Shaping an antibody against ribosomal protein uS17c

How do you hold a stretch of protein where greasy side chains, charges and exposed backbone lie side by side? Each asks for a different partner, and a polar group stripped of water needs something in return. That is our problem on small ribosomal subunit protein uS17c, where a strand runs out into a lysine-bearing tail.

Here is the target: MRQNFVGMVVSNAMEKTVKVKVIRQKLHPIVLKTMKTHKNYLAHDENQLCALGDVVRIEACRPLSKHKKFSVAEIVQSKKV

And here is our starting antibody Fv: VH: QVQLQESGPGLVAPSQSLSITCTVSGFSLTIYDVNWVRQPPGKGLEWLGMIYYDGDTRYNSALKSRLSISKDNSKSQVFLKMNSLHTDDTARYYCARSSGSYLAYWGQGTTLTVSS VL: DIVLTQSPASLSASVGETVTITCRASGNVGNRLAWYQQKQGKSPQLLVYYAKVLADGVPSRFSGSGSGTQYSLKINSLQPEDFGSYYCQHYYVTPYTFGGGTKLEIK

Backbone model:
């Protein structure tokens, strides 16, 4: 199964490329509370369908550039309207 | 395999209430949205409303005073309730999955007849 | 609410012909427009989303086009399985709405 993540589109200003913020939740071992961290990924959006605020699933793909190793597999959720 | 299946009472008297259940499989209701659409016999499609992954709802403007959509994520079930039924509410009722967007997966629909 | 007006309401055509169905929106829907096919007695099936993107498994003889308030579905070289009803639907803002439908019949 290819590596994939679910995250939010935080930039779509680049041609056929979106920046996707992936939030991770970890239980903090001392205070026993969920902690949130995040990582941003560049993902290929061939048809330029993604908008800011969309929740997308991205999948690992052959590197398309130095920093673009993922593609948008699915728009899981468009922003609420 | 994404599946949706509607079940309902089939026949209901006017002025009573409708409850239809959409049972889903192959996806999580905590990730995807579910929409309700109806189709009167021989007529077009009418969007009734939706419930988002997080429980927020949106309703058809003309029907919203009579509609309520809710869900139980752990049972993979979405519920449509409609009060004060009229004979005009006779239709086939569908549930469909979306991602806050177009309706990619549809159930087979269930027929509701509102008649004395 | 955004109203979608489909035309024509019904259409007769022969196998092998090319047909175009139009969908006019009362306001800009920003390419958040889908097309569905419904065969008699069956559930609707998604054909096109984002105005022009074919859903998985949809034959390439189908194509969507348009922007703003004017959208079209084109079916090249009609096949027997293409007869049925077609609906446009926007998902730009809630409430979502459908067009009135186009019934495509064999001549």
């Amino acid at each position: 199964m290819r590596q994939n993540f679910v995250g939010m589109v935080v930039s779509n200003a680049m041609e056929k490329t979106v920046k996707v913020k992936v939030i991770r939740q970890k239980l903090h071992p001392i205070v026993l509370k969920t902690m949130k961290t995040h990582k941003n990924y560049l993902a290929h959006d061939e048809n330029q369908l993604c908008a800011l605020g969309d929740v997308v699933r991205i999948e690992a793909c052959r590197p398309l550039s130095k920093h673009k190793k993922f593609s948008v597999a699915e728009i899981v959720q468009s922003k609420k309207v | 395999q994404v599946q949706l299946q509607e079940s309902g009472p089939g026949l209901v008297a006017p002025s009573q209430s409708l409850s239809i259940t959409c049972t889903v499989s192959g996806f999580s209701l905590t990730i995807y949205d579910v929409n309700w659409v109806r189709q009167p016999p021989g007529k077009g499609l009418e969007w009734l409303g939706m419930i988002y992954y997080d429980g927020d709802t949106r309703y058809n403007s003309a029907l919203k005073s009579r509609l309520s959509i809710s869900k139980d994520n752990s049972k993979s079930q979405v519920f449509l309730k409609m009060n004060s039924l009229h004979t005009d509410d006779t239709a086939r009722y569908y549930c469909a999955r979306s991602s806050g967007s177009y309706l990619a997966y549809w159930g087979q629909g269930t027929t509701l007849t509102v008649s004395s | 609410d955004i109203v979608l007006t489909q035309s024509p309401a019904s259409l007769s055509a022969s196998v092998g012909e090319t047909v175009t169905i139009t969908c006019r929106a009362s306001g800009n829907v920003g390419n958040r427009l889908a097309w569905y096919q419904q065969k008699q007695g069956k559930s609707p099936q998604l054909l096109v989303y984002y105005a022009k993107v074919l859903a998985d498994g949809v034959p390439s003889r189908f194509s969507g086009s348009g922007s703003g308030t004017q959208y079209s579905l084109k079916i090249n070289s009609l096949q027997p399985e293409d007869f049925g009803s077609y609906y446009c639907q926007h998902y730009y803002v809630t409430p979502y709405t459908f067009g009135g439908g186009t019934k495509l019949e064999i001549k």

Every structure and binding outcome we discuss is a computational prediction, with no assay behind it. Antibody residues carry H: or L: for the heavy or light chain, target residues have no prefix, and numbering is sequential along each chain.

At the outset, H:D54 and H:D56 form salt bridges with K80, while H:Y52 and H:Y53 lie against it. CDR-H3 meets V76 through S78, CDR-L2 covers L49, and L:T94 holds V81. Each trial modifies the current lead, our best design so far, and is judged against it.

Trial 1. We begin with H:S101→L in CDR-H3, and predicted affinity increases. The serine only grazes S78, whereas leucine rests against both S78 and I75. Nearby, L:Y49 picks up L49 and L:Y50 lets go of I75. The larger nonpolar side chain probably covers surface that serine leaves open. We carry it forward.

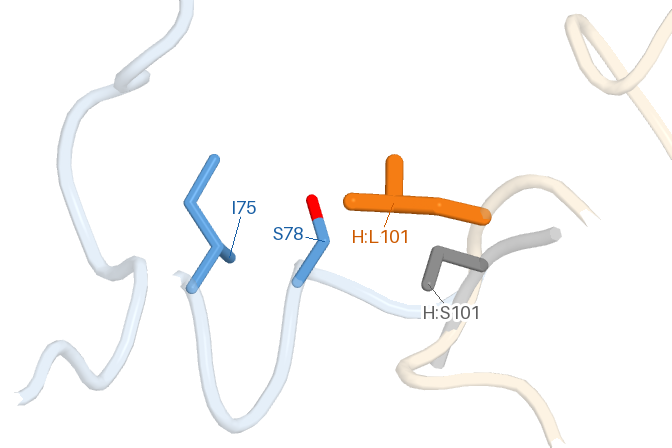
H:S101→L beside I75 and S78, with the old side chain gray, the new one orange and target residues blue. Each close-up shows one of several predicted models, with close polar atoms joined by dashes; the text counts only contacts that most of the models share.

Trial 2. The pair H:Y53→W / L:Y50→F is favored by the calculation. In CDR-H2, tryptophan keeps the contact with Q77 but gives up K80. In CDR-L2, phenylalanine stays on L49, a nonpolar partner with no need for a hydroxyl, while L:Y49 loses it. These contacts do not explain the gain, and we cannot assign it to either replacement. Both join the current lead.

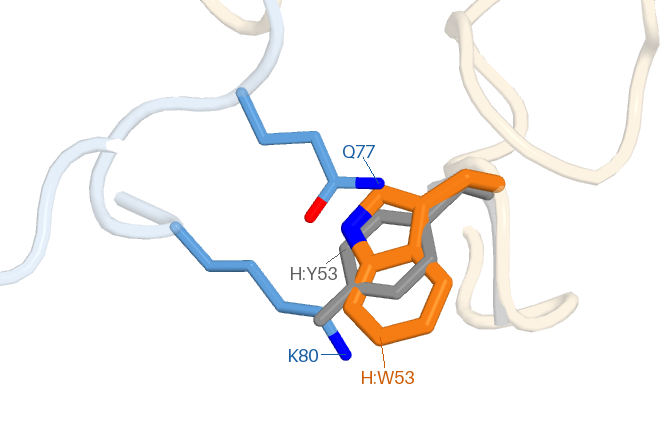
H:Y53→W with target residues Q77 and K80.

Trial 3. With H:I31→L / H:D33→N in CDR-H1, predicted affinity rises. H:31 hydrogen-bonds to Q77 through its backbone either way. H:D33 has by now no stable target contact, and neither does asparagine. Elsewhere, H:W53 reaches K80, and H:S99 trades I75 and V76 for hydrogen bonding and packing with E74. The benefit may be indirect, through loop adjustment or removal of an idle charge. We keep both.

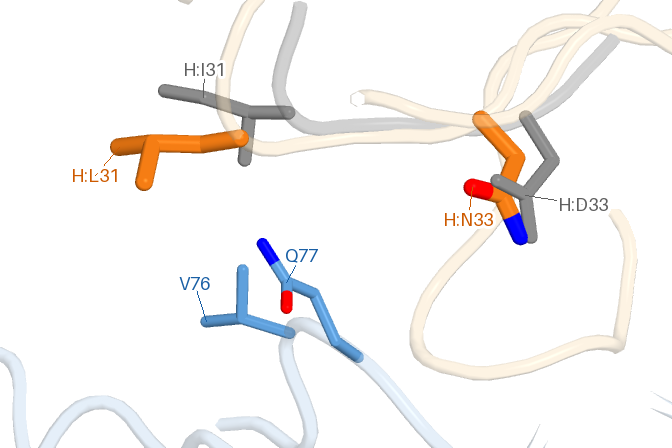
H:I31→L / H:D33→N with V76 and Q77 of the target.

Trial 4. Next comes H:Y32→N / H:Y52→W, and predicted binding is much weaker. In the current lead, H:Y32 hydrogen-bonds to E74 and lies against E74 and V76, while H:Y52 leans on K80. The variant cannot be placed reliably, so its contacts are unknown. Asparagine may be too short, or tryptophan too bulky. We keep both tyrosines.

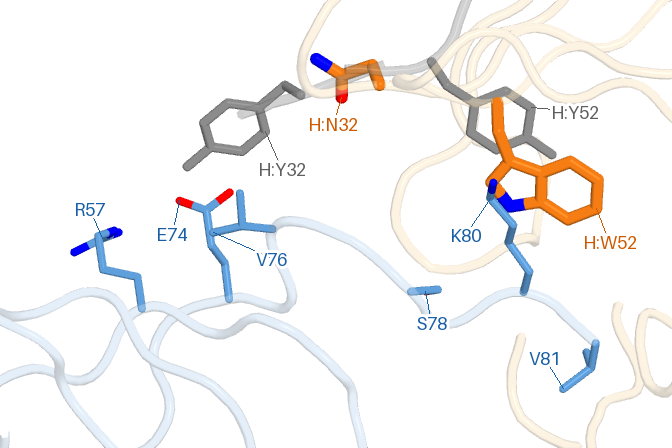
H:Y32→N / H:Y52→W amid target residues including E74, V76 and K80.

Trial 5. For H:D56→I in CDR-H2, predicted affinity falls sharply. Aspartate sits against K80 and pairs with its charge; isoleucine finds no lasting partner. H:G100 also loses its backbone hydrogen bond to V76. Because this replacement stands alone, we can reasonably infer that the negative charge beside K80 matters. The aspartate stays.

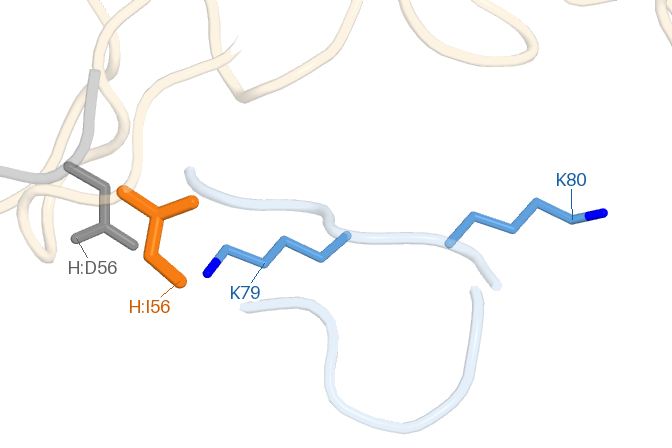
H:D56→I near the target's K79 and K80.

Trial 6. The calculation strongly disfavors H:Y32→A / H:R97→L. Both original residues engage E74, the tyrosine by a hydrogen bond and the CDR-H3 arginine by a salt bridge. No trustworthy pose emerges for the variant, but neither new side chain can offer those interactions. Leaving the carboxylate short of partners is a plausible cause, and we drop the pair.

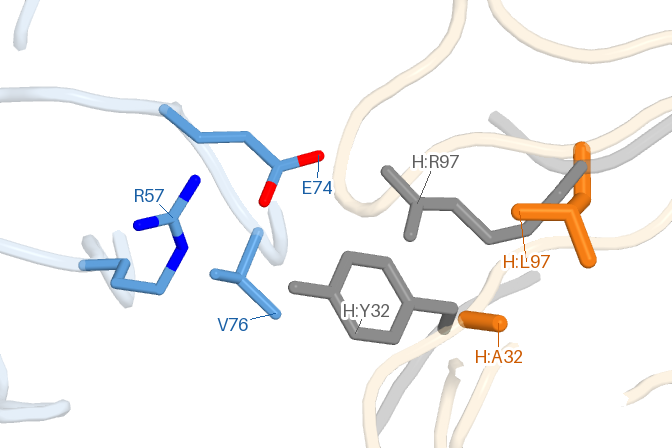
H:Y32→A / H:R97→L with R57, E74 and V76, the variant laid onto the earlier design's pose.

Trial 7. With H:L31→I / H:W53→H, predicted affinity decreases. The backbone bond from H:31 to Q77 survives, and histidine still touches Q77, but the smaller ring misses K80. H:S99 releases E74, and H:G100 its backbone bond to I75. New hydrogen bonds from H:N33 to Q77, H:R58 to V81 and H:S99 to I75 apparently do not compensate. The current lead stands.

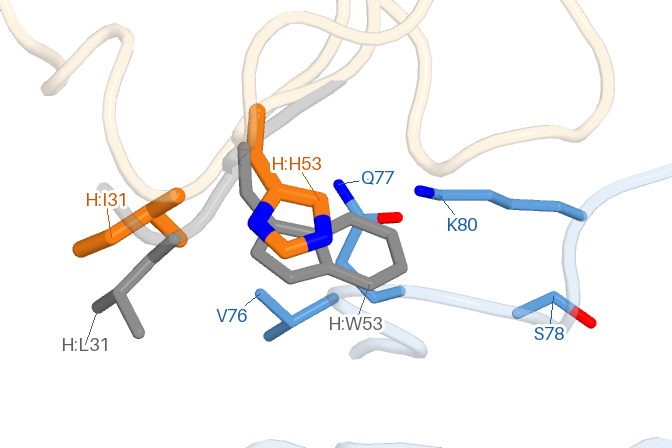
H:L31→I / H:W53→H with target residues V76, Q77, S78 and K80.

Trial 8. Now take H:L31→I / L:F50→Q, whose predicted effect is negative. Both positions retain their partners, Q77 and L49 respectively, and H:R58 gains a hydrogen bond to the V81 backbone, so the contacts offer little explanation. Polar glutamine may suit L49 less well than a ring, or isoleucine's branching near the backbone may disturb CDR-H1. We keep neither.

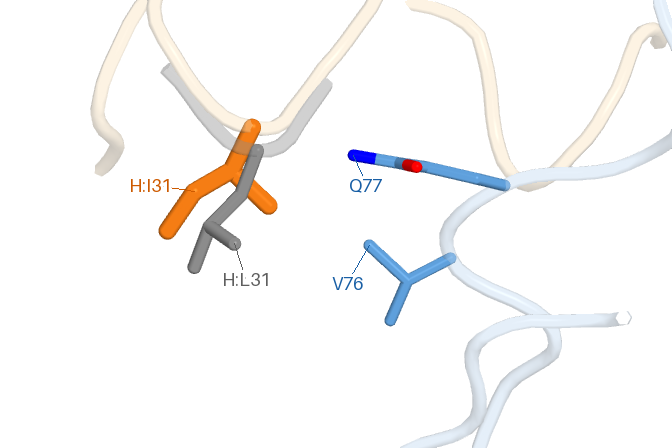
H:L31→I alongside the target's V76 and Q77.

Trial 9. In CDR-H3, H:S99→N / H:Y105→F makes predicted binding far weaker. Asparagine leaves E74 for the backbone of I75 and S78, and phenylalanine loses the tyrosine's faint touch on E74. The H:R97 salt bridge, H:Y32 packing on E74 and the H:G100 bond to I75 also disappear. Although H:N33 gains Q77 and H:L101 gains I75, the unravelling around E74 seems to dominate. We set the pair aside.

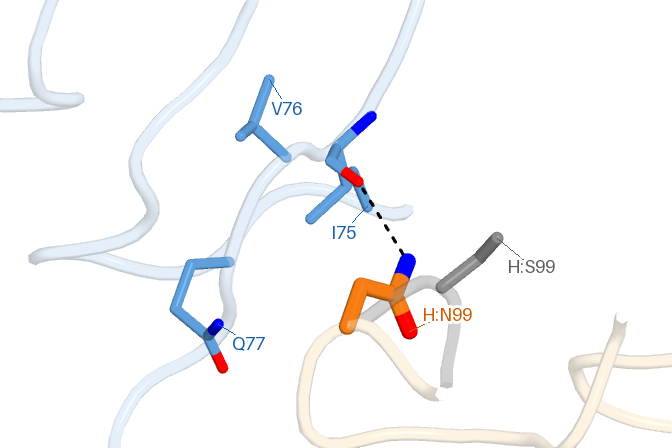
H:S99→N with I75, V76 and Q77, the old binder laid onto the new pose.

Trial 10. For H:G100→L / L:V93→T, the predicted effect is strongly negative. H:G100 pairs its backbone with that of I75 and V76, whereas L:V93 merely brushes V81. The variant's pose is too uncertain to read. We might suspect that leucine obstructs the close approach glycine allows, though the replacements are not tested separately. Neither is retained.

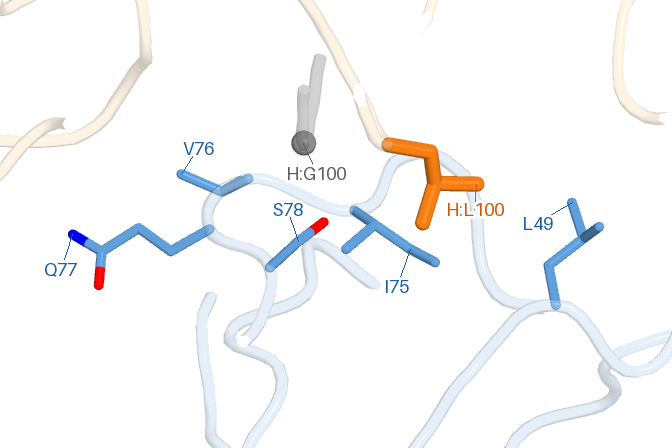
H:G100→L with L49 and the target stretch from I75 to S78.

Trial 11. With L:T94→S in CDR-L3, predicted affinity is essentially unchanged. Serine preserves the backbone-to-backbone bond with V81 but loses threonine's side-chain hydrogen bond, and H:L101 slips off S78. Those lost contacts appear to count for little here. The current lead keeps its threonine.

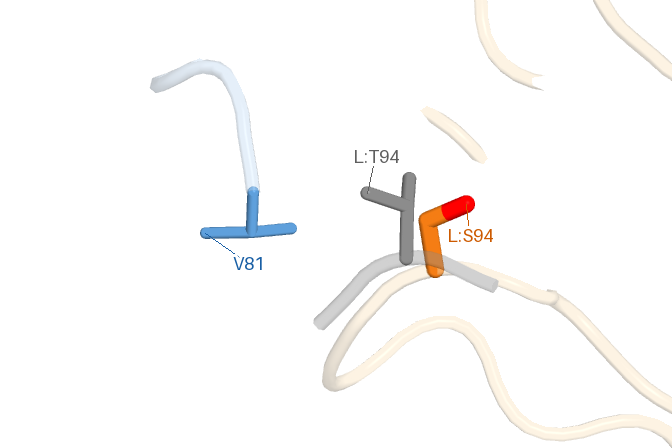
L:T94→S next to target residue V81.

Trial 12. The single replacement H:S99→M is disfavored by the calculation. Methionine still lies against E74 but has no hydroxyl to donate a hydrogen bond, and H:G100 loses its backbone bond to V76. A small donor probably satisfies the carboxylate while letting the loop sit close to the strand. Serine stays.

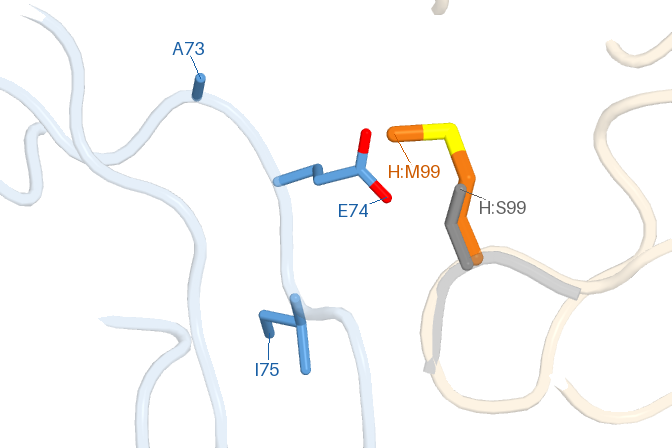
H:S99→M with the target's A73, E74 and I75.

Trial 13. We try H:W53→F / H:G55→D in CDR-H2, and predicted affinity falls. Like histidine earlier, phenylalanine holds Q77 but misses K80. H:55 has no settled target contact before or after, so the added acid gains no salt bridge. Reduced ring coverage or lost glycine flexibility could be responsible, and we adopt neither replacement.

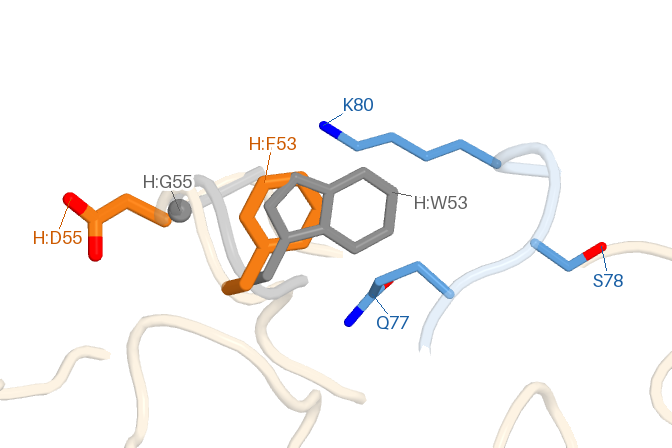
H:W53→F / H:G55→D with target residues Q77, S78 and K80.

Trial 14. With H:Y32→T / L:Y96→L, predicted affinity decreases steeply. Threonine abandons E74 and V76 and only skims Q77, while leucine scarcely reaches V81, on which the light-chain tyrosine rests. H:S99 also loses packing with E74, although H:R58 gains a bond to the V81 backbone. Shortening these side chains probably loosens both ends of the site, so the rings remain.

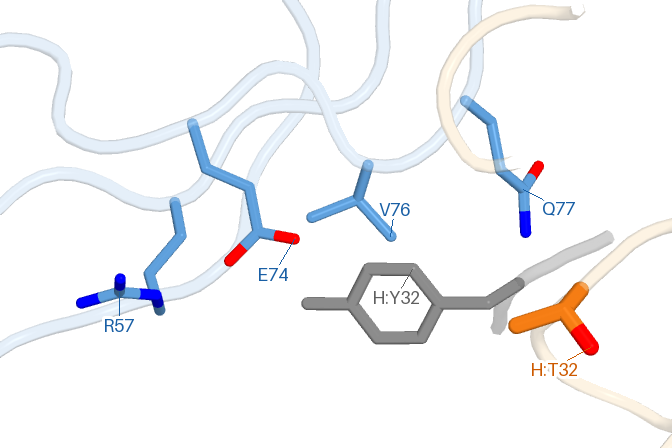
H:Y32→T among the target's R57, E74, V76 and Q77.

Trial 15. The combination H:W53→F / H:Y102→K is heavily disfavored by the calculation. The pose shifts, H:53 loses both Q77 and K80, and H:G100 loses its bond to V76. Neither residue at H:102 makes a persistent target contact. Since phenylalanine keeps Q77 in trial 13, H:Y102 may help support CDR-H3, but no trial isolates that role. We discard the pair.

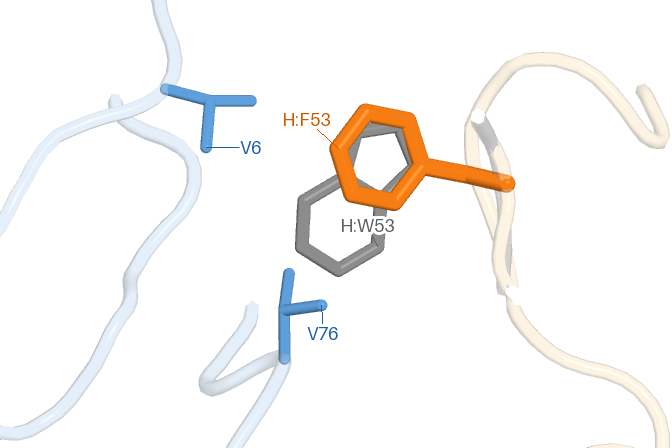
H:W53→F with V6 and V76, the old binder laid onto the new pose.

Trial 16. For H:S99→N / H:Y105→R, predicted binding is much weaker. Asparagine again exchanges E74 for the backbone of I75 and S78. Arginine, despite its charge, finds no salt bridge with E74, and H:G100 comes unpaired from I75 and V76. The resemblance to trial 9 casts suspicion on asparagine, although H:105 changes both times. The current lead holds.

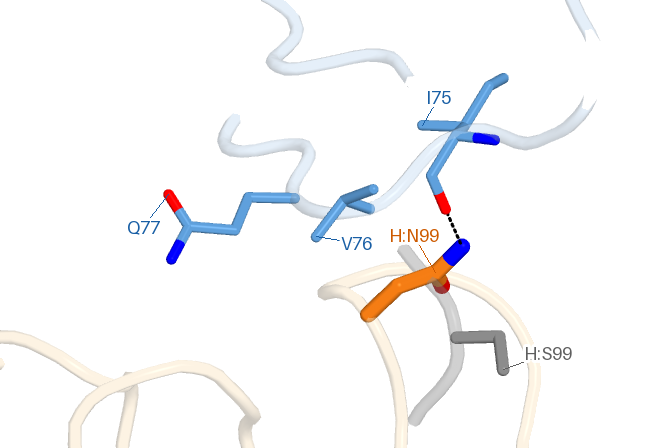
H:S99→N beside I75, V76 and Q77, with the old binder superposed on the new pose.

Trial 17. In CDR-L1, L:V29→I leaves predicted binding about the same. Neither side chain engages the target steadily, so an extra methylene presumably has little to act on. We stay with valine.

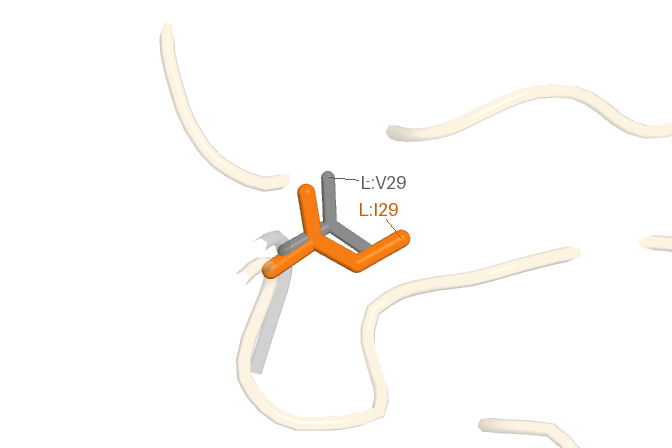
L:V29→I, with no target residue close enough to draw.

Trial 18. With H:L31→I / L:Y92→L, predicted binding is weaker. H:31 keeps its backbone bond to Q77, L:92 remains at the fringe of V81, and H:R58 gains a bond to the V81 backbone. None of that explains the decline. Every return to isoleucine at H:31 is disfavored, hinting at a preference for leucine, but each comes with another replacement. We keep neither change.

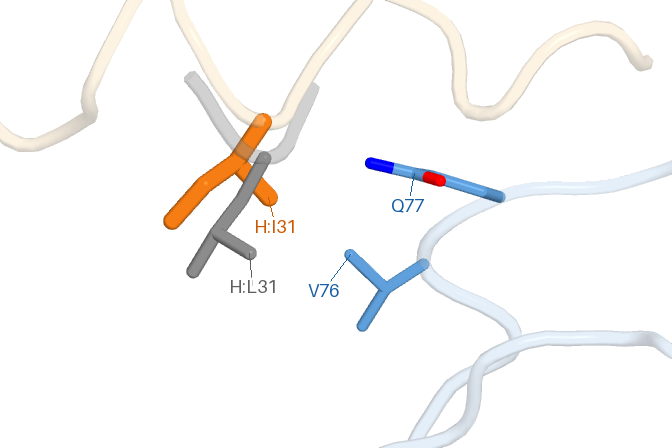
H:L31→I shown with target residues V76 and Q77.

Our best design overall is therefore the one from trial 3, carrying H:I31→L / H:D33→N / H:Y53→W / H:S101→L / L:Y50→F. Its predicted binding is far stronger than the starting antibody's, and its interface is modelled with moderate confidence.

Here is its sequence: VH: QVQLQESGPGLVAPSQSLSITCTVSGFSLTLYNVNWVRQPPGKGLEWLGMIYWDGDTRYNSALKSRLSISKDNSKSQVFLKMNSLHTDDTARYYCARSSGLYLAYWGQGTTLTVSS VL: DIVLTQSPASLSASVGETVTITCRASGNVGNRLAWYQQKQGKSPQLLVYFAKVLADGVPSRFSGSGSGTQYSLKINSLQPEDFGSYYCQHYYVTPYTFGGGTKLEIK

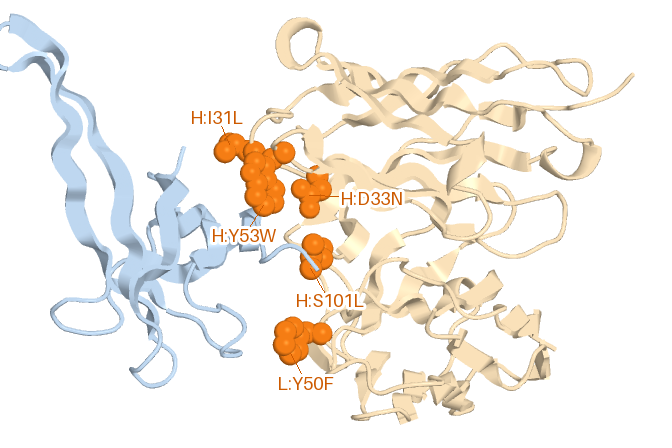
The whole final complex, with the target pale blue, the binder pale orange and side chains that differ from the start as orange spheres.

So what does this target want? Around E74, the predictions favor an aromatic hydrogen-bond donor at H:32, a positive charge at H:97 and a small hydroxyl at H:99. Along the strand, they favor glycine at H:100, pairing with the backbone of I75 and V76, then leucine at H:101, which ends up against S78 and V81. Around K80, they favor acids at H:54 and H:56, tyrosine at H:52 and a broad ring at H:53 that also spans Q77. The light chain supplies nonpolar cover for L49 through L:Y49, L:F50 and L:V53, and holds V81 with the L:Y96 ring and the backbone of L:94, where threonine or serine serves.

The preferences at H:56, H:99 and H:101 rest on single replacements; the others are inferred from pairs or from contacts alone. The predictions advise against removing the acid at H:56, stripping E74 of its polar partners, enlarging H:99 or H:100, and shrinking the rings that lie on the target.